Client: The target is a MarR family transcriptional regulator from Streptomyces.

Target sequence: MTSAAEEWVPRRNVLWGSFNGLAYVPRLPPTAYALLLHMMTEQDPGGLVAATHDELGAGLAMERGMISRAMQHLVAARLVTVVRRGRFQLHPMIAAFSDPREQQRAIKALPKDMRLDVGDFEDEYERRFQLHLEEKARKAEAKAKGNVTPITKPPRLRRVH

Starting antibody Fv, numbered sequentially along each chain: VH: QVQLVQSGAEVKKPGSSVKVSCKASGYKLLNSIIHWVRQAPGQGLEWMGEIIVLNGTTDYNQRFKGRVTITADESTSTAYMELSSLRSEDTAVYYCARQDLLKISAFDIWGQGTLVTVSS VL: DIVMTQTPLSLSVTPGQPASISCRSSQSLVDEYDPTYLHWYLQKPGQSPQLLIYEASNRFSGVPDRFSGSGSGTDFTLKISRVEAEDVGVYYCMQTLEVPLTFGQGTKLEIK

The predicted pose of the binder on its target:
């Protein structure tokens, strides 16, 4: 096959990073691991990923909803921060840089409470993801009430005792 | 304690430029997004642009296209906003504000503001 | 650009009474799996803005619990359960969904 043998062209510049931060990735669903690895390959220097959920989905052959759900696991694990729609930041401890010293400087600048290398990182991920699920449930309940006329008291024909 | 301290008030003539500084203290600037917001007298807030300090990425409000330049110097923990080709309509208080790159999507710390007066 | 519309633009409240400020966006600020891209600020007279509520409903550190935020989609509300004299100033909503980031026009709250 001529295309496989013609020449290799790297997709991105060669970047540097320590893999030690990956030791603090919690147990995740398979789609979240796939998304994480994909974002790491698509990052600009310093861990910036400029892509929408639709674009990430196209790159992984996954529906937008699957990408969105996987993303919430990565956010709960503090592996990814949403800067805004279509712009994500990989945590400095798993991000790649043009120079290894840049990663070290970014890690040294982290507040202690934002580091990944804590002994209870699995428990913290689970707690944050549970809080996300609770917030999602509250939003879904509020939306359902907005889609029907709220009844804060029985209808006007309330049963008379 | 974490704060952003801006440079002092300036009086400028139309057609000139102004460069406002914004110095972080009590935290490292590197893991911040620094935004610039202005407020004309008696008016609301208008976002001008941002810089992601970690990698130098900037975004600008197209309303200011070509006139705004935002930079950061990590070594001095200082961000800068330069507005060129000043007009009388640019008279405003200019704020810098921080978004923590790794926490929330809102601006949690604001500078004290810098009054820039443009008059002929 | 996402247009943010606040109502009312001015509000005069007797101390101890509730206040409610509405903010409407020209497009949805909510995605099922993303943070809600809506925030509330207070600018007290002569001061810089300060964060009150982030991501629609979360009180920022140090903000009294009489402040609450709610809403979804394009319609958001800031409520003050019992207005105090220190609450005077101009309230702004802000969207962070897309650039340019945009603010509502502001709601001036006064004590009558």

Consultant: All the structures and binding effects we discuss are predicted by computation, and none is measured.

Client: What happens in the first trial, with heavy Leu30Gln and heavy Asp59Leu?

Consultant: Predicted affinity is about unchanged, so the starting design remains the template, the best so far on which each trial builds. Heavy Leu30 lies against target Arg105, Ala106 and Ala109, while glutamine keeps only Ala109. Heavy Asp59 forms salt bridges with target Arg84 and Arg87, whereas leucine merely rests against Arg87. The contacts don't explain why these losses cost so little.

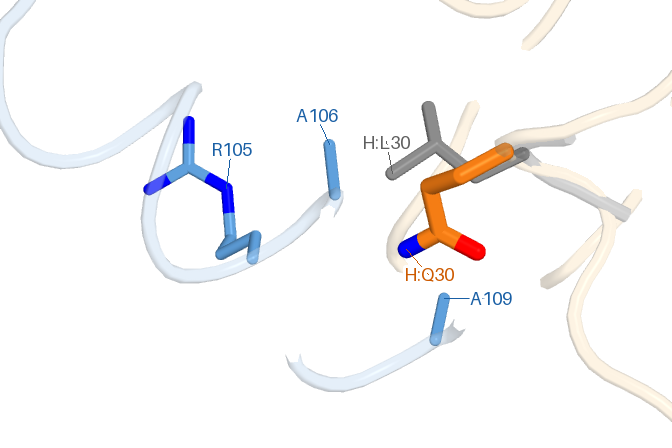
Heavy Leu30Gln beside target Arg105, Ala106 and Ala109, with the old side chain gray, the new one orange and target residues blue. Dashes in these pictures mark polar contacts in a single prediction; the text follows the consensus of the predictions, so the two can differ.

Client: What about heavy Asn55Ile?

Consultant: Predicted affinity falls sharply. Heavy Asn55 sits against target Leu48, but the isoleucine variant cannot be placed reliably, so there are no new contacts to interpret.

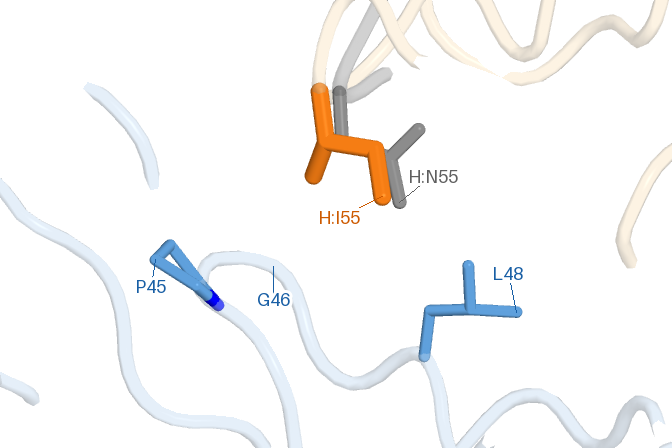
Heavy Asn55Ile near target Pro45, Gly46 and Leu48.

Client: And light Asp31Phe with light Glu32Asp?

Consultant: The modelled interface is about as good as before, and the template stays. Light position 31 trades a salt bridge with target Arg64 for packing against target Arg85. Shortening light Glu32 loses its salt bridge to target Lys136, leaving a faint contact with target Lys139. The new aromatic packing may offset the lost charge pairs.

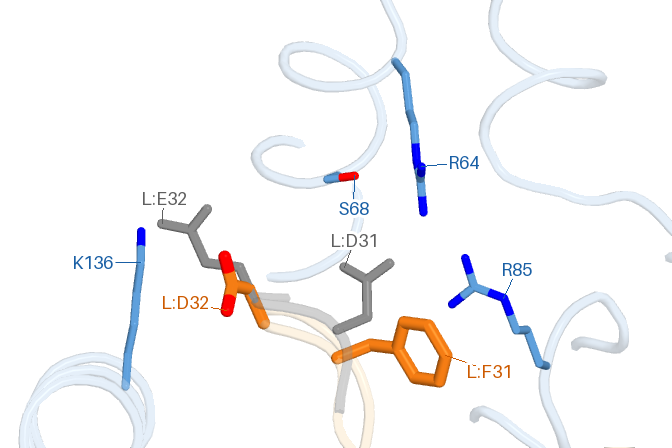
Light Asp31Phe and Glu32Asp with target Arg64, Ser68, Arg85 and Lys136.

Client: How do heavy Asn55Thr and light Glu98Asp fare?

Consultant: This variant is expected to be a weaker binder. Heavy position 55 moves from target Leu48 to Gly46, and light position 98 loses its marginal touch on target Arg84. The antibody shifts, also separating heavy Lys28 from target Ala109. Threonine, like isoleucine, branches next to the backbone, which may fit poorly here, though either substitution could be responsible.

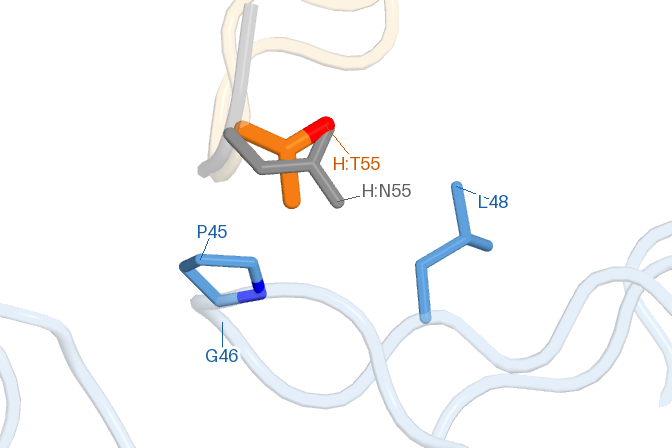
Heavy Asn55Thr near target Pro45, Gly46 and Leu48.

Client: What does heavy Ser105Arg do?

Consultant: Predicted affinity rises, and this becomes the template. The serine, in heavy CDR3, only grazes target Val83. Arginine lies against target Val82 and hydrogen bonds to its backbone, although light Tyr37 loses its own contact with that valine. The long side chain probably helps by carrying a hydrogen bond donor to a strand that serine can hardly reach.

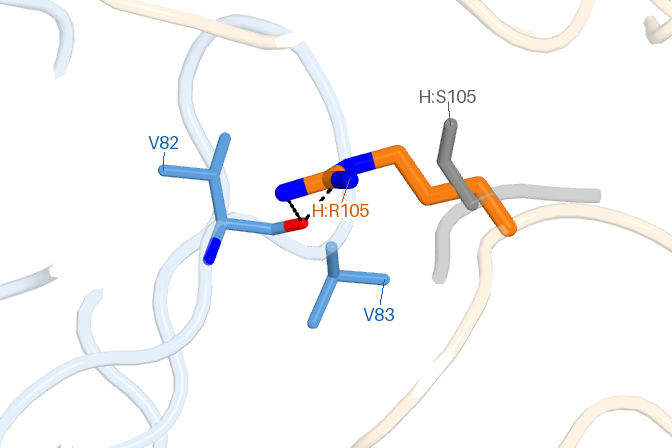
Heavy Ser105Arg beside target Val82 and Val83.

Client: What follows from heavy Asn31Asp and heavy Leu102Ser?

Consultant: The modelled interface deteriorates. In this template heavy Asn31 hydrogen bonds to the backbone of target Ala109; aspartate, lacking the amide donor, rests against target Pro111 instead. Heavy Leu102 touches target Pro92 and Met114, but the small, polar serine keeps only Met114, and the binding position shifts. Either loss could matter.

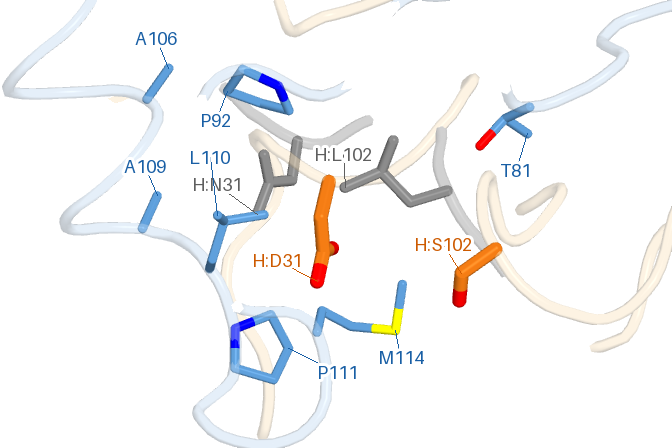
Heavy Leu102Ser and Asn31Asp with target residues including Pro92, Ala109, Pro111 and Met114.

Client: And heavy Lys28Ser with heavy Leu102Tyr?

Consultant: The pair is expected to enhance affinity, and both join heavy Arg105 in the template. Tyrosine keeps the contacts with target Pro92 and Met114 and adds Leu110, while heavy Ser28 only skims target Ala109, where lysine packed. The antibody resettles, and heavy Glu50 loses its salt bridge to target Arg87. A broad ring plausibly covers this hydrophobic patch better, but neither substitution is tested alone.

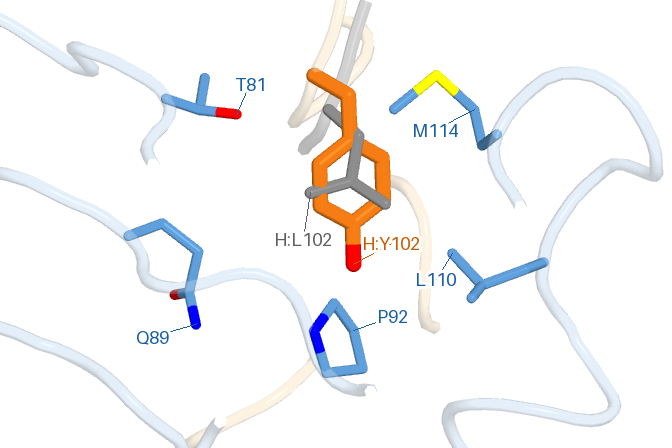
Heavy Leu102Tyr among target Thr81, Gln89, Pro92, Leu110 and Met114.

Client: How about heavy Asn31Leu with light Val99Tyr?

Consultant: Predicted affinity falls. Heavy Leu31 exchanges the backbone hydrogen bond for packing against target Ala106, Ala109 and Leu110. Light Tyr99 keeps valine's contact with target Arg84 and adds a hydrogen bond, but heavy Asp59 loses its salt bridge to that arginine. The new contacts apparently fail to repay the polar ones they displace.

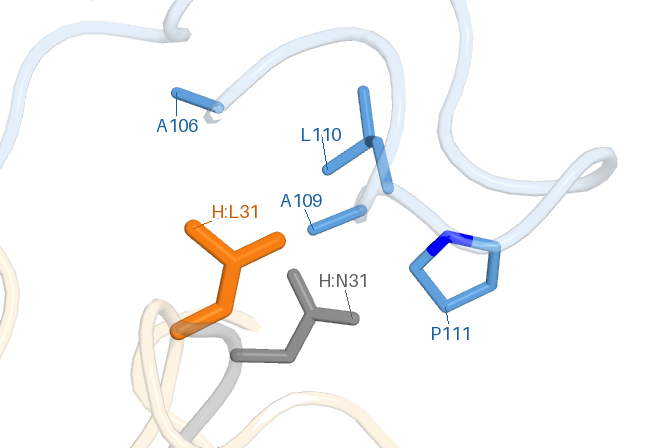
Heavy Asn31Leu with target Ala106, Ala109, Leu110 and Pro111.

Client: What comes of heavy Asn55Ser and light Tyr37Gln?

Consultant: Expected affinity holds roughly steady, and neither is kept. In this template heavy Asn55 touches target Leu48 and hydrogen bonds to target Gln89; serine loses the bond and makes only glancing contacts. Light Gln37 gives up tyrosine's packing against target Arg84. As the antibody shifts, light Tyr33 gains contacts with target His53 and Met71, which may compensate.

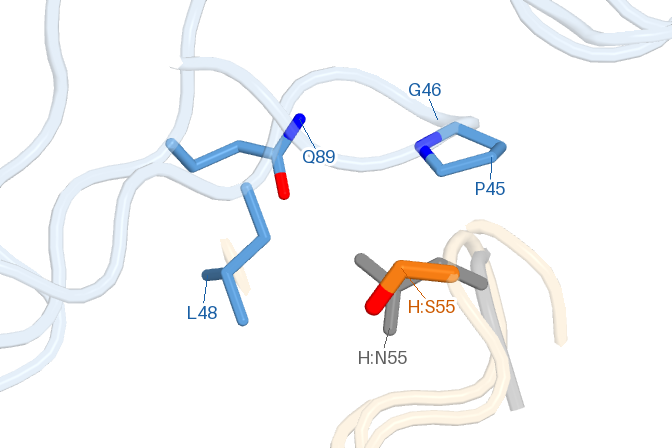
Heavy Asn55Ser near target Pro45, Gly46, Leu48 and Gln89.

Client: What does heavy Asn55Ile do on the current template?

Consultant: It is expected to give a much weaker binder. Isoleucine lies against target Gly46 and Leu48 but cannot make asparagine's hydrogen bond to Gln89. The complex rearranges, with heavy Thr57 leaving target Leu48 and heavy Asp59 losing its bridge to target Arg84. Since the serine variant tolerates losing that hydrogen bond, the branched shape is the likelier problem.

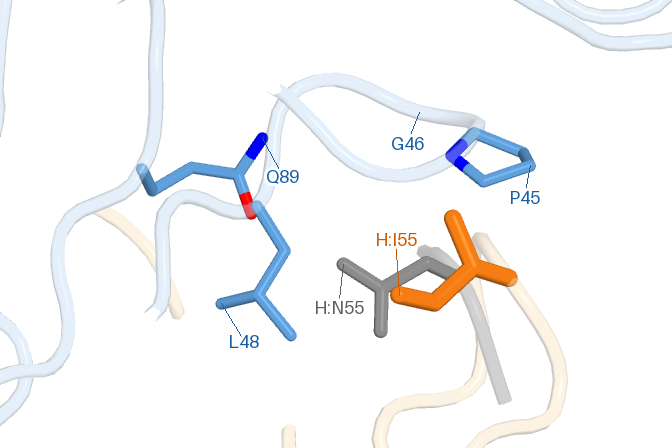
Heavy Asn55Ile near target Pro45, Gly46, Leu48 and Gln89.

Client: And heavy Asn55His together with heavy Gln99Met?

Consultant: Predicted affinity hardly moves, so the template stands. Histidine preserves the contact with target Leu48 and the hydrogen bond to Gln89, and also reaches Gly46. Heavy Met99 loses glutamine's slight touch on target Val83. A flat, polar ring seems able to do asparagine's job.

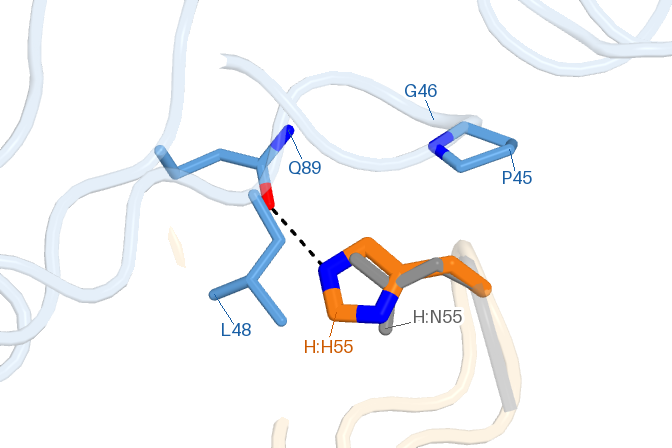
Heavy Asn55His near target Pro45, Gly46, Leu48 and Gln89.

Client: What about heavy Asp59Glu and light Leu97Gln?

Consultant: The modelled interface is on a par with the template, which stays. Heavy Glu59 retains the salt bridge to target Arg87 but loses the one to Arg84. Light Gln97, like leucine, lies against target Arg85 and shares a hydrogen bond with it. That bond joins the two backbones, which may be why the side chain can vary.

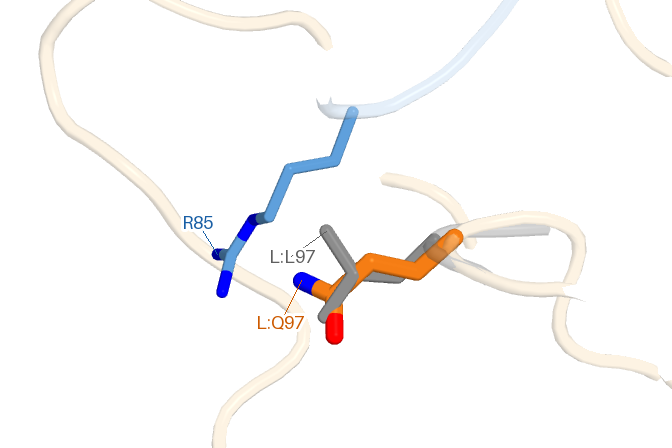
Light Leu97Gln beside target Arg85.

Client: How does the trial of heavy Asn31Ile and light Asp31Leu turn out?

Consultant: Together they are expected to reduce affinity. Heavy Ile31 touches target Ala109 without asparagine's bond to its backbone, and heavy Tyr102 loses target Met114. Light position 31 merely swaps a faint contact with target Arg64 for one with Arg85. That suggests the heavy substitution matters more, without proving it.

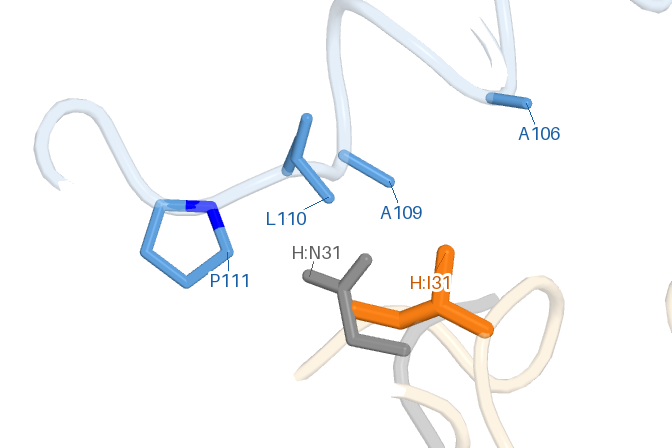
Heavy Asn31Ile with target Ala106, Ala109, Leu110 and Pro111.

Client: What happens with light Thr96Trp and light Val99Trp?

Consultant: The modelled interface deteriorates. Light Thr96 only brushes target Arg84, while light Val99 rests against it. Both tryptophans pack there, the first also reaching target Val83 and the second target Arg87. However, heavy Arg105 loses its hydrogen bond to the target Val82 backbone, so the added bulk may disturb a more valuable interaction.

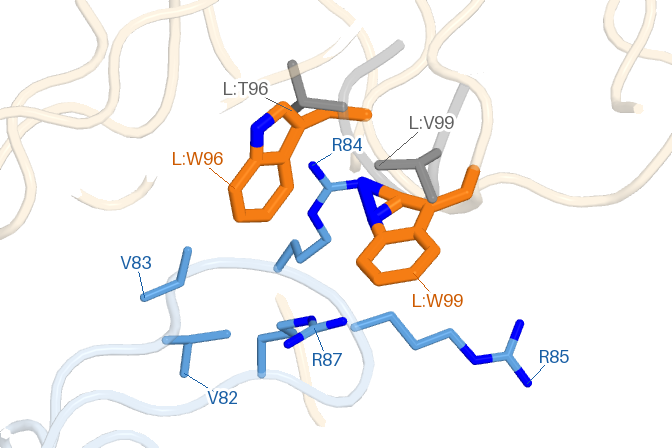
Light Thr96Trp and Val99Trp with target Val82, Val83, Arg84, Arg85 and Arg87.

Client: And heavy Ile33Trp with light Tyr37Glu?

Consultant: Predicted affinity falls steeply. Heavy Ile33 scarcely reaches target Val83, whereas tryptophan presses against Val83, Arg84 and Arg87. Light Glu37 loses most of tyrosine's contact with target Arg84 and forms no salt bridge. The antibody moves, breaking the backbone bond between light Leu97 and target Arg85. Crowding is a plausible cause, though the two substitutions cannot be separated.

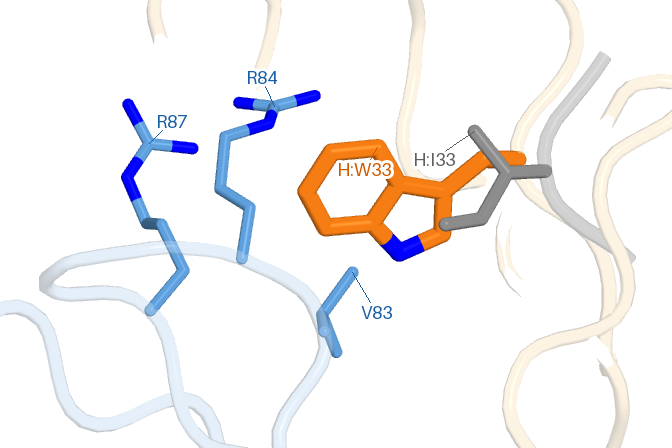
Heavy Ile33Trp beside target Val83, Arg84 and Arg87.

Client: What does heavy Asn31Lys do by itself?

Consultant: It is expected to reduce affinity. Lysine lies against target Pro111 and gives up the hydrogen bond to the target Ala109 backbone. Every replacement tried here loses that bond in a variant predicted to be weaker, and this single substitution is the clearest sign that the short amide matters.

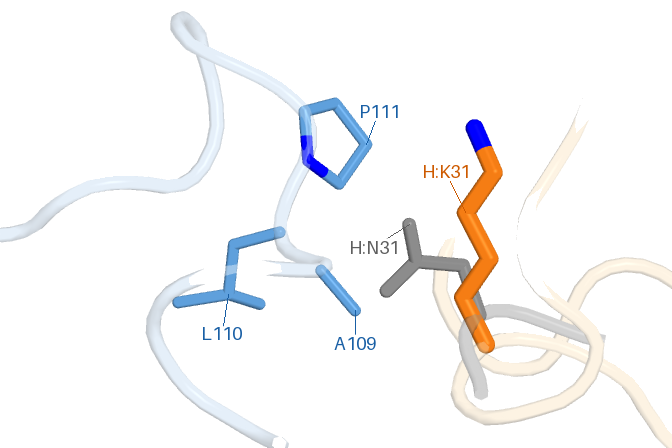
Heavy Asn31Lys with target Ala109, Leu110 and Pro111.

Client: How about heavy Asn55His with light Pro35Asn?

Consultant: This is expected to be a stronger binder, and it becomes the template. Histidine again keeps asparagine's contacts with target Leu48 and Gln89 and adds Gly46. Light Asn35 just grazes target Val82, where proline has no stable target contact. The antibody shifts, letting light Gln27 hydrogen bond to target Arg85 and light Glu32 engage target His53 and Ser68. Histidine's earlier pairing makes little difference, so removing proline may let light CDR1 settle better, but that change is never isolated.

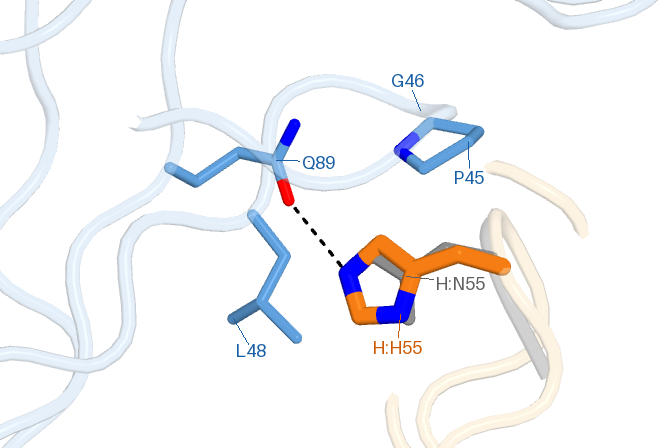
Heavy Asn55His with target Pro45, Gly46, Leu48 and Gln89.

Client: Which design ranks best overall?

Consultant: That latest template, whose predicted affinity is far above the start's and whose interface is modelled with confidence. It carries heavy Lys28Ser, Asn55His, Leu102Tyr and Ser105Arg, plus light Pro35Asn.

Its sequence is: VH: QVQLVQSGAEVKKPGSSVKVSCKASGYSLLNSIIHWVRQAPGQGLEWMGEIIVLHGTTDYNQRFKGRVTITADESTSTAYMELSSLRSEDTAVYYCARQDLYKIRAFDIWGQGTLVTVSS VL: DIVMTQTPLSLSVTPGQPASISCRSSQSLVDEYDNTYLHWYLQKPGQSPQLLIYEASNRFSGVPDRFSGSGSGTDFTLKISRVEAEDVGVYYCMQTLEVPLTFGQGTKLEIK

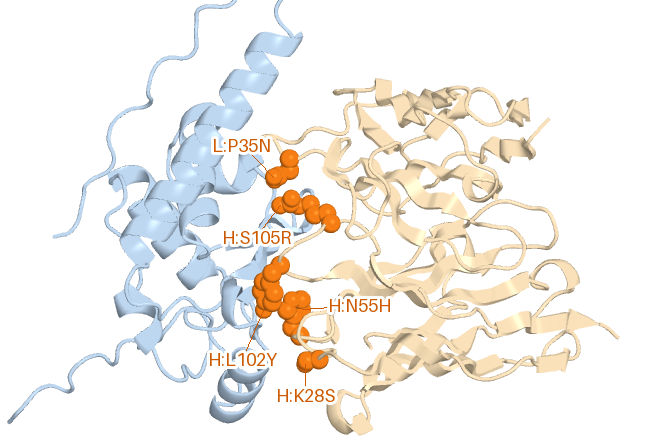
The whole final complex, with the target pale blue, the binder pale orange and side chains that differ from the start as orange spheres.

Client: So what does this target want from a binder?

Consultant: The predictions favor side chains that hydrogen bond to its backbone: a short amide at heavy 31 for target Ala109, and a long arginine at heavy 105 for target Val82. With less certainty, they favor an aromatic ring at heavy 102 over target Pro92, Leu110 and Met114, and histidine or asparagine at heavy 55 beside target Leu48 and Gln89.

Complementary charges surround these contacts in the best model. Heavy Glu50 and Asp59 pair with target Arg84, heavy Asp59 also with target Arg87, light Glu98 with target Arg85, and heavy Lys103 with target Asp113, although some salt bridges appear dispensable. Light CDR1, with asparagine at 35, sets Tyr33 against target His53, Met71 and Phe88, while light Leu97 holds the backbone of target Arg85.

The predictions argue against replacing heavy Asn31, against isoleucine and perhaps threonine at heavy 55, and, from paired substitutions only, against bulky rings at heavy 33 or light 96 and 99. Around target Arg84, they favor preserving the existing polar bonds over adding more packing.